The binder covers a mixed surface on a Clostridium phage head-tail adapter protein: a largely hydrophobic helix near the amino terminus, neighbouring strands bearing nonpolar and basic side chains, and a rim formed by loops and another helix. Every structure and change in binding described here is a computational prediction rather than a measurement.

Target sequence: MNMILESFKKDLITYTIADGYFDREKGEYIKSEKKEITFKGAILPLSEKDLKYLEEGSYSLDDVKLYTNISLQNNSYVTDIVEKKHYKIYGVREYNIIDSTFKRYYMKRVEKIND

Starting nanobody: EVQLVESGGGLVQPGGSLRLSCAASGRTSSIEIMAWYRQAPGKGRELVAGIYSERFIPYADSVKGRFTISRDNAKNTLYLQMNSLRPEDTAVYYCAALTLGGLPDPSIEKGGKSYWGQGTLVTVSS

Computed backbone of the complex, before any changes:
Amino acid sequence: MNMILESFKKDLITYTIADGYFDREKGEYIKSEKKEITFKGAILPLSEKDLKYLEEGSYSLDDVKLYTNISLQNNSYVTDIVEKKHYKIYGVREYNIIDSTFKRYYMKRVEKIND
Amino acid sequence: EVQLVESGGGLVQPGGSLRLSCAASGRTSSIEIMAWYRQAPGKGRELVAGIYSERFIPYADSVKGRFTISRDNAKNTLYLQMNSLRPEDTAVYYCAALTLGGLPDPSIEKGGKSYWGQGTLVTVSS
Repeated sequence: MNMILESFKKDLITYTIADGYFDREKGEYIKSEKKEITFKGAILPLSEKDLKYLEEGSYSLDDVKLYTNISLQNNSYVTDIVEKKHYKIYGVREYNIIDSTFKRYYMKRVEKIND
Repeated sequence: EVQLVESGGGLVQPGGSLRLSCAASGRTSSIEIMAWYRQAPGKGRELVAGIYSERFIPYADSVKGRFTISRDNAKNTLYLQMNSLRPEDTAVYYCAALTLGGLPDPSIEKGGKSYWGQGTLVTVSS
């Protein structure tokens, strides 16, 4: 576990779709719905090295990167409730850091989690 | 490689001030995060303040309003201005840096590395 990076992590929310199912007690179908999952992650601004790696014209200077241990899919949403900021993932890289395995996600800010 | 050398520790009375410095040398352009940690006797090492950019500067609650972290990029030096010092601030203070690997060639990227200075002792006592 990298002590320094862990000190910069905060609580974030991501979303998954719970499949619909038949409720045997009610005798009716329950439609699928979005579920919130809380996780720890560090959101940092892009560095000049990130910009050299990302394809020109595919990013904004307001884009960010996320470091976390959980697996997130491209096009998944991430919300920082305290800052009231929403993000959408568009890239991922996996790194082995000395004390832990971390993933780096590239995200762009979005206005809403439903587009 | 990154090397970190702290200075500025010492003995000070309660209510006093100290300014810690951390000179960074080597491959400093690869540093993504710099921070000050401290370790009091019998306790674990804890974050005091960190800095990534001018707008991402977390502080421990116990030091907010009293301590200020800053960085001089031209000198590759990290600072901690400590004001209104209290006996409970007594600790060895460590400068820390995190590199998260290079990006030009991901196939040879080694991942993140932590670098720590030797520590500088701060004692706050009458």

Numbering is sequential along each chain and follows no antibody scheme. At the start, the nanobody's framework residues Tyr37, Arg45, Leu47 and Trp116 gather around target Met3, Ile4 and Ser7. CDR2 covers target Phe8, Leu44 and Pro45, Glu32 in CDR1 forms a salt bridge with target Lys65, and CDR3 stretches from target Ile4 to Tyr53. Each candidate is built on and compared with the best design so far, called the reference.

## Position 112

Methionine in place of Gly112, in CDR3, is predicted to be helpful. The glycine has no lasting contact, whereas methionine lies against target Asn2, Leu5 and Phe102. Its flexible, nonpolar side chain probably fills space that glycine leaves empty between helix and loop. Elsewhere, binder Leu103 picks up target Arg104, and binder Glu109 leaves target Tyr95. This candidate becomes the reference.

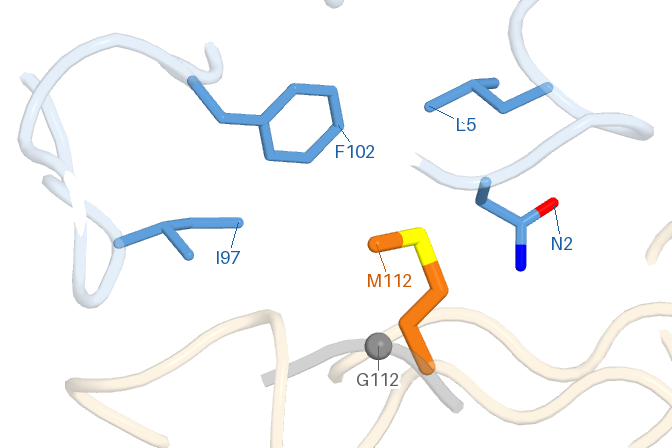
Methionine (orange, new) in place of Gly112 (gray, old), with target Asn2, Leu5, Ile97 and Phe102 in blue. In every panel, a dashed line is a polar contact in that particular model; the text counts only contacts that most of the models share.

## Position 106

Serine in place of Pro106, also in CDR3, is predicted to be harmless. Neither residue holds on to the target here. The backbone of binder Gly102 gains a hydrogen bond to target Arg93, but with no net benefit, so the reference stands.

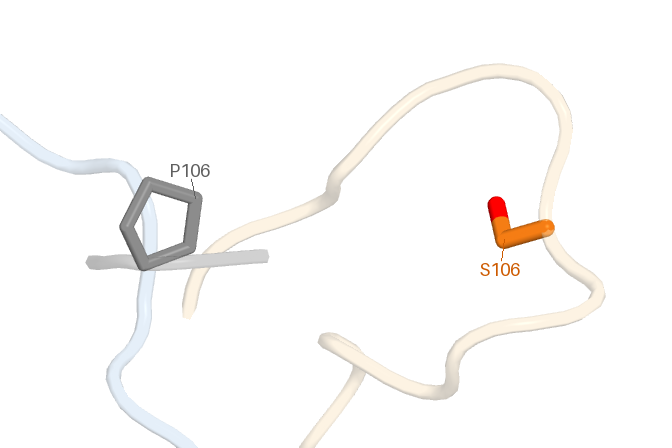
Serine in place of Pro106, with the old binder overlaid on the new pose and no target residue near enough to draw.

## Position 56

In CDR2, valine in place of Phe56 is predicted to be neutral. The smaller side chain gives up target Phe8 and Leu44, but binder Tyr52 and Ile33 respectively take up those residues, which may compensate. Binder Tyr52 also loses its hydrogen bond to target Pro45, and binder Leu103 leaves target Arg104. The swap is not kept.

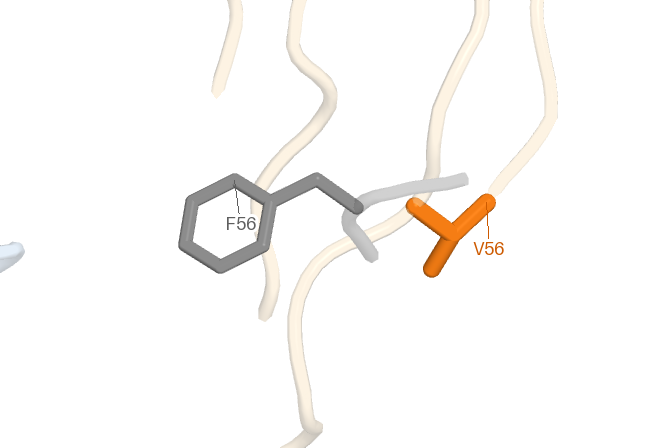
Valine in place of Phe56, with the old binder overlaid on the new pose and no target residue within drawing range.

## Position 107

With aspartate in place of Ser107 in CDR3, predicted binding is essentially unchanged. Neither side chain engages the target steadily, so the added charge seems to have no partner. The reference keeps serine.

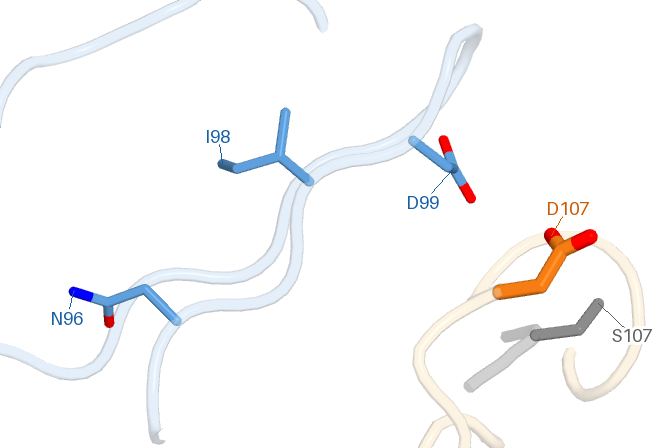
Aspartate in place of Ser107, near target Asn96, Ile98 and Asp99.

## Positions 55, 56 and 114

This candidate has tyrosine in place of Arg55 and tryptophan in place of Phe56 in CDR2, plus threonine in place of Ser114 in CDR3. The combination is predicted to be harmful. The arginine grazes target Pro45 and Leu61, while tyrosine finds no steady partner. Tryptophan keeps target Phe8 but trades Leu44 for Pro45, and threonine preserves serine's hydrogen bond to target Asn2 and contact with Ile4.

Binder Trp116 loses target Ile4, although binder Ile33 and Ile108 gain contacts. The bulkier CDR2 may fit less well, but no single swap can be blamed, and none is retained.

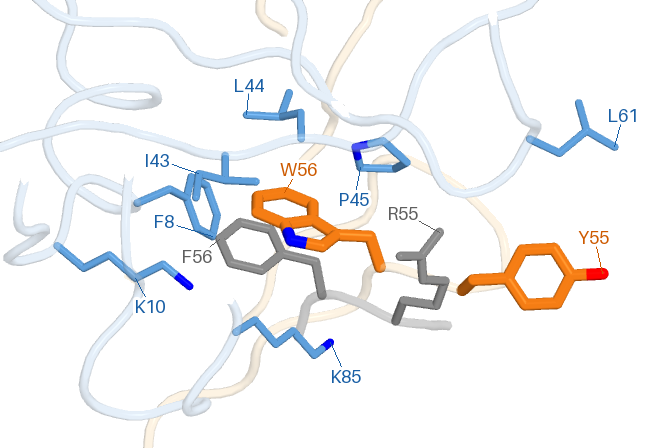
Tryptophan in place of Phe56 and tyrosine in place of Arg55, with target residues including Phe8, Leu44, Pro45 and Leu61.

## Positions 56, 101 and 114

Methionine in place of Phe56 in CDR2, with valine in place of Gly101 and arginine in place of Ser114 in CDR3, is predicted to be very harmful. In the reference, the phenylalanine covers target Phe8 and Leu44, the glycine backbone hydrogen-bonds to target Arg104, and the serine sits by target Asn2 and Ile4.

The candidate cannot be placed reliably on the target, so its contacts are unknown. Valine might restrict a turn that needs glycine, or arginine might crowd the helix, but both ideas are conjecture. The reference is unchanged.

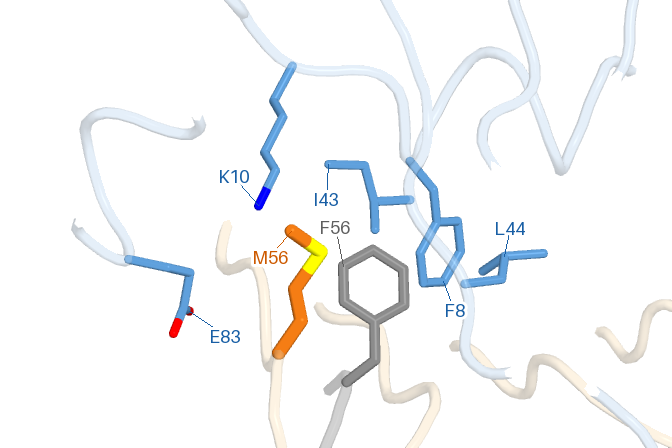
Methionine in place of Phe56, with target Phe8, Lys10, Ile43, Leu44 and Glu83.

## Position 109

Tyrosine in place of Glu109, in CDR3, is predicted to be harmless. Unlike the unengaged glutamate, tyrosine rests against target Ile98 and Asp99, hydrogen-bonding to both backbones and to the aspartate side chain. Binder Leu103 meanwhile loses target Tyr53, which may cancel the gain. Glutamate stays.

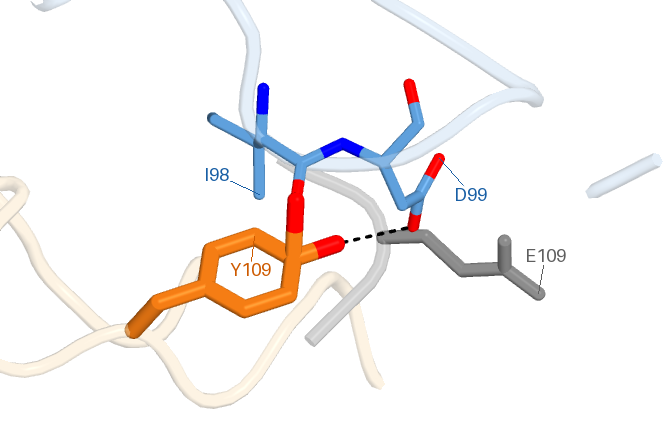
Tyrosine in place of Glu109 beside target Ile98 and Asp99, with the old binder overlaid on the new pose.

## Position 103

The prediction for glutamine in place of Leu103, in CDR3, is neutral. Leucine leans on target Tyr53 and Arg104, whereas glutamine lies along target Lys49 and hydrogen-bonds through its backbone to target Arg93. This partly polar rim seems to accept either arrangement, and the reference keeps leucine.

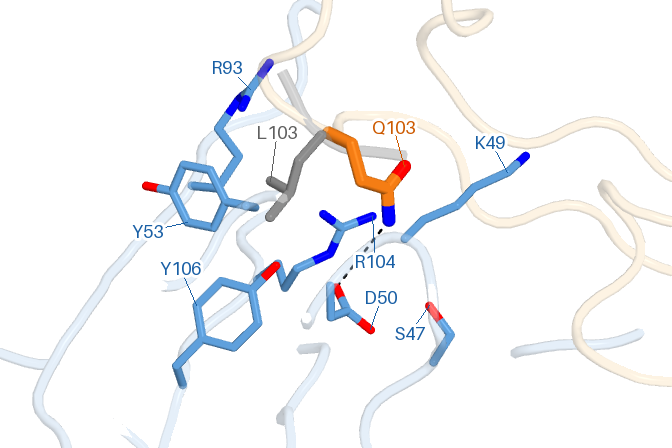
Glutamine in place of Leu103, among target residues including Lys49, Tyr53, Arg93 and Arg104.

## Position 96

At the base of CDR3, valine in place of Ala96 is predicted to be harmless. Both small nonpolar side chains meet target Ile4. Farther along the loop, binder Pro104 reaches target Arg93 and binder Asp105 hydrogen-bonds to target Tyr53, yet these additions bring no clear advantage. Alanine remains.

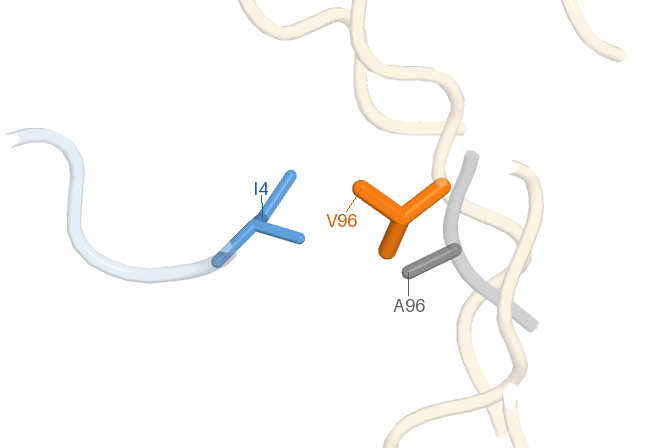
Valine in place of Ala96, next to target Ile4.

## Position 109 again

Valine in place of Glu109 is predicted to make no real difference. Neither has a steady partner, and binder Leu103 lets go of target Arg104 at no evident cost. With acidic, aromatic and aliphatic residues faring alike, this CDR3 position appears permissive. The swap is set aside.

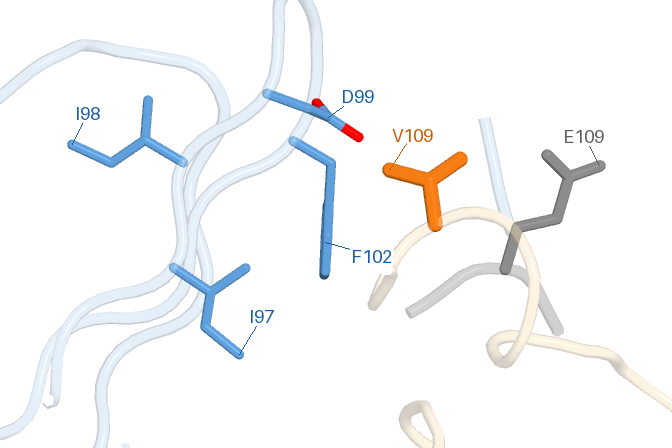
Valine in place of Glu109, with target Ile97, Ile98, Asp99 and Phe102.

## Position 52

Alanine in place of Tyr52, in CDR2, is predicted to be helpful. Tyrosine covers target Leu44 and Pro45 and hydrogen-bonds to the latter's backbone, while alanine touches target Phe8 instead. Around it, binder Ile33 gains target Ile4 and Leu44, and binder Ser53 meets target Pro45. Binder Phe56 and Leu103 lose target Leu44 and Arg104, respectively.

Removing the ring plausibly lets CDR1 and CDR2 settle better onto the hydrophobic patch, since even a well-connected side chain can hold its neighbours away. This becomes the reference, carrying Ala52 and Met112.

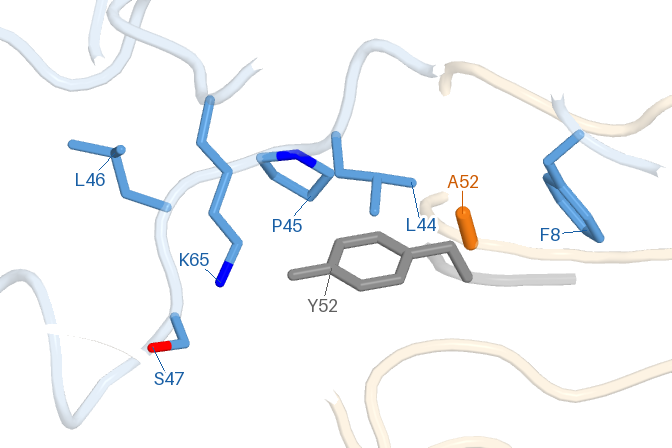
Alanine in place of Tyr52, with target residues including Phe8, Leu44 and Pro45.

## Positions 55, 56 and 101

Leucine in place of both Arg55 and Phe56 in CDR2, together with aspartate in place of Gly101 in CDR3, is predicted to be harmful. Binder position 55 is unengaged either way, and Leu56 keeps target Phe8 but not Lys10. The glycine's backbone hydrogen bond, to target Lys65 in this reference, gives way to a glancing contact between aspartate and target Lys49.

Binder Leu103 loses its hydrogen bond to target Asp50 and its hold on target Leu54 and Tyr106. Binder Glu32 gains a hydrogen bond to target Ser47 but approaches the like charge of Asp50. A displaced CDR3 could explain the result, though the swaps cannot be separated. All are dropped.

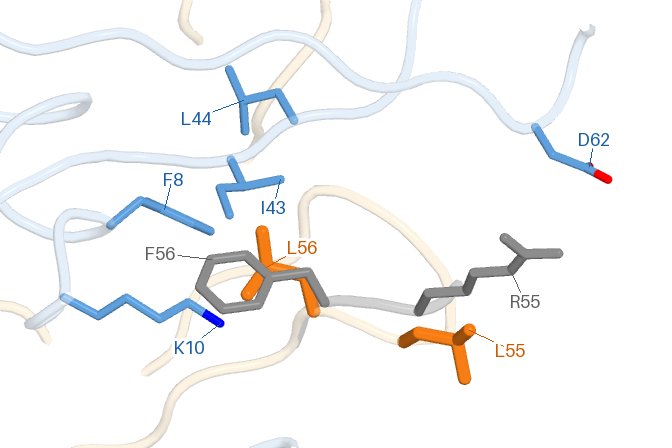
Leucine in place of Phe56 and of Arg55, with target Phe8, Lys10, Ile43, Leu44 and Asp62.

## Position 96 again

Arginine in place of Ala96, in CDR3, is predicted to be harmful. Alanine sits against target Ile4, while arginine only brushes target Met1 and Ile4. Binder Tyr37 also loses target Met3 and Ile4, along with its hydrogen bond to Ser7. Since valine is tolerated here, the likely problem is a long, charged side chain prising the helix off the framework. The reference keeps alanine.

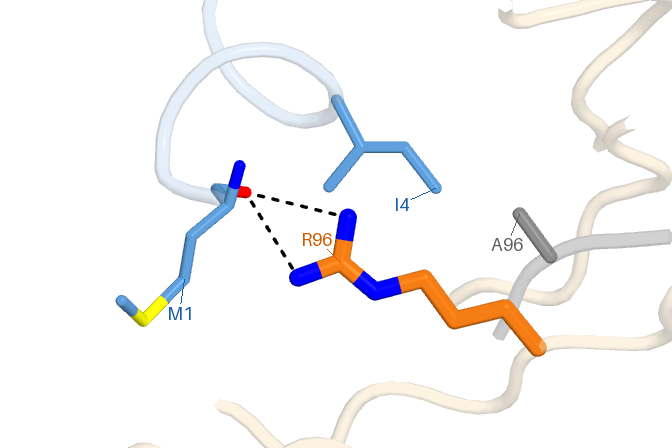
Arginine in place of Ala96, beside target Met1 and Ile4.

## Positions 58, 104 and 107

Lysine in place of Pro58 in CDR2, with glycine in place of Pro104 and aspartate in place of Ser107 in CDR3, is predicted to be helpful. Lysine exchanges proline's contact with target Phe8 for a hydrogen bond to the backbone of target Ser7, a pairing that suits an amino group near a helix end. Glycine loosens the contact with target Tyr53, and aspartate, like serine, merely skims target Tyr95.

Binder Ala52 and Phe56 also leave target Phe8, and Ala52 takes over target Pro45 from binder Ser53. Binder Glu32 hydrogen-bonds to target Ser47 while nearing Asp50. The lysine's bond or a more flexible CDR3 may contribute, but neither is tested alone, and Asp107 by itself is neutral in an earlier reference. All three swaps pass into the new reference.

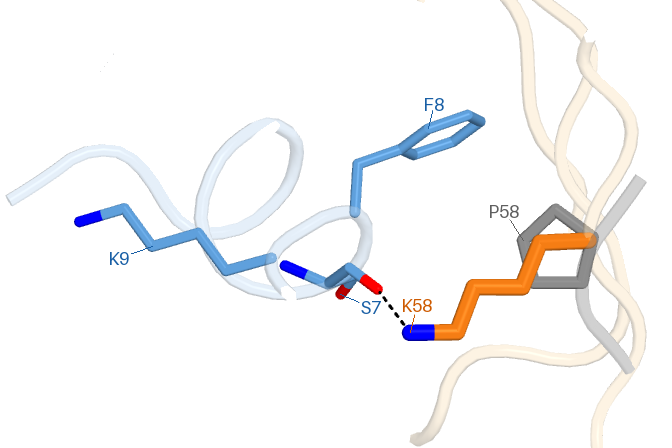
Lysine in place of Pro58, with target Ser7, Phe8 and Lys9.

## Position 33

In CDR1, valine in place of Ile33 is predicted to be harmless. The shorter side chain retains target Phe8 and Leu44 but no longer reaches Ile4. Binder Glu32 loses its bond to target Ser47, while binder Asp105 gains a salt bridge with target Lys49, perhaps evening things out. Isoleucine stays.

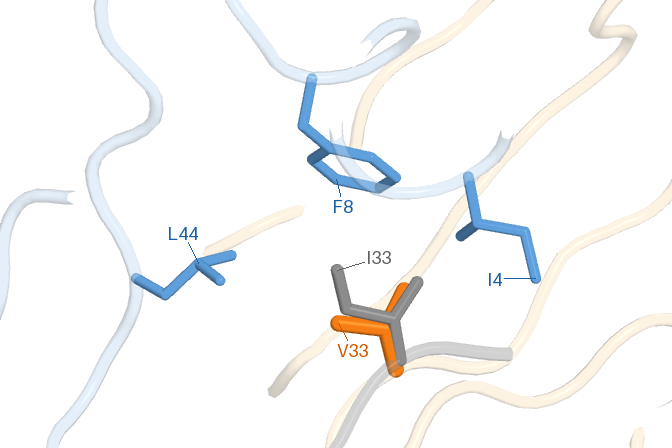
Valine in place of Ile33, with target Ile4, Phe8 and Leu44.

## What the predictions favor

The best design of the series carries Ala52, Lys58, Gly104, Asp107 and Met112, and is predicted to bind far better than the start, with a confidently modelled interface.

Final sequence: EVQLVESGGGLVQPGGSLRLSCAASGRTSSIEIMAWYRQAPGKGRELVAGIASERFIKYADSVKGRFTISRDNAKNTLYLQMNSLRPEDTAVYYCAALTLGGLGDPDIEKGMKSYWGQGTLVTVSS

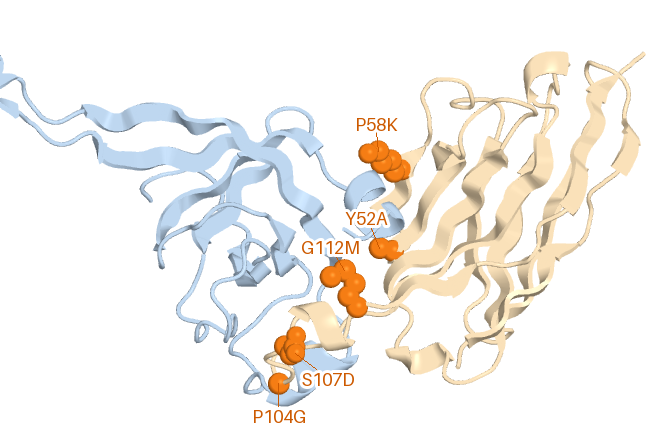
The whole final complex, with the target pale blue, the binder pale orange and side chains that differ from the start as orange spheres.

The predictions favor a close nonpolar fit around the target's first helix. Binder Tyr37, Leu98 and Trp116 supply it, along with a small residue at position 96 and a methionine at 112 that reaches target Leu5 and Phe102. Over target Phe8, Leu44 and Pro45, they favor a branched aliphatic residue at binder position 33 and alanine over tyrosine at 52, while 56 accepts phenylalanine or valine.

Polar contacts surround this core: binder Glu32 with target Lys65, binder Arg55 with target Asp62, binder Lys58 with the backbone of target Ser7, and the backbones of binder Gly101 and Gly102 with target Arg104. Binder Leu103 and Ile108 cover the rim and adjoining strands, and positions 103, 106, 107 and 109 tolerate the single swaps tried.

The clearest thing to avoid is a long, charged residue at binder position 96. Replacing binder Arg55, Gly101 or Ser114 also calls for caution, although those swaps are predicted to be harmful only as parts of combinations. Throughout, the predictions seem to reward how well neighbouring side chains fit together more than the simple addition of contacts.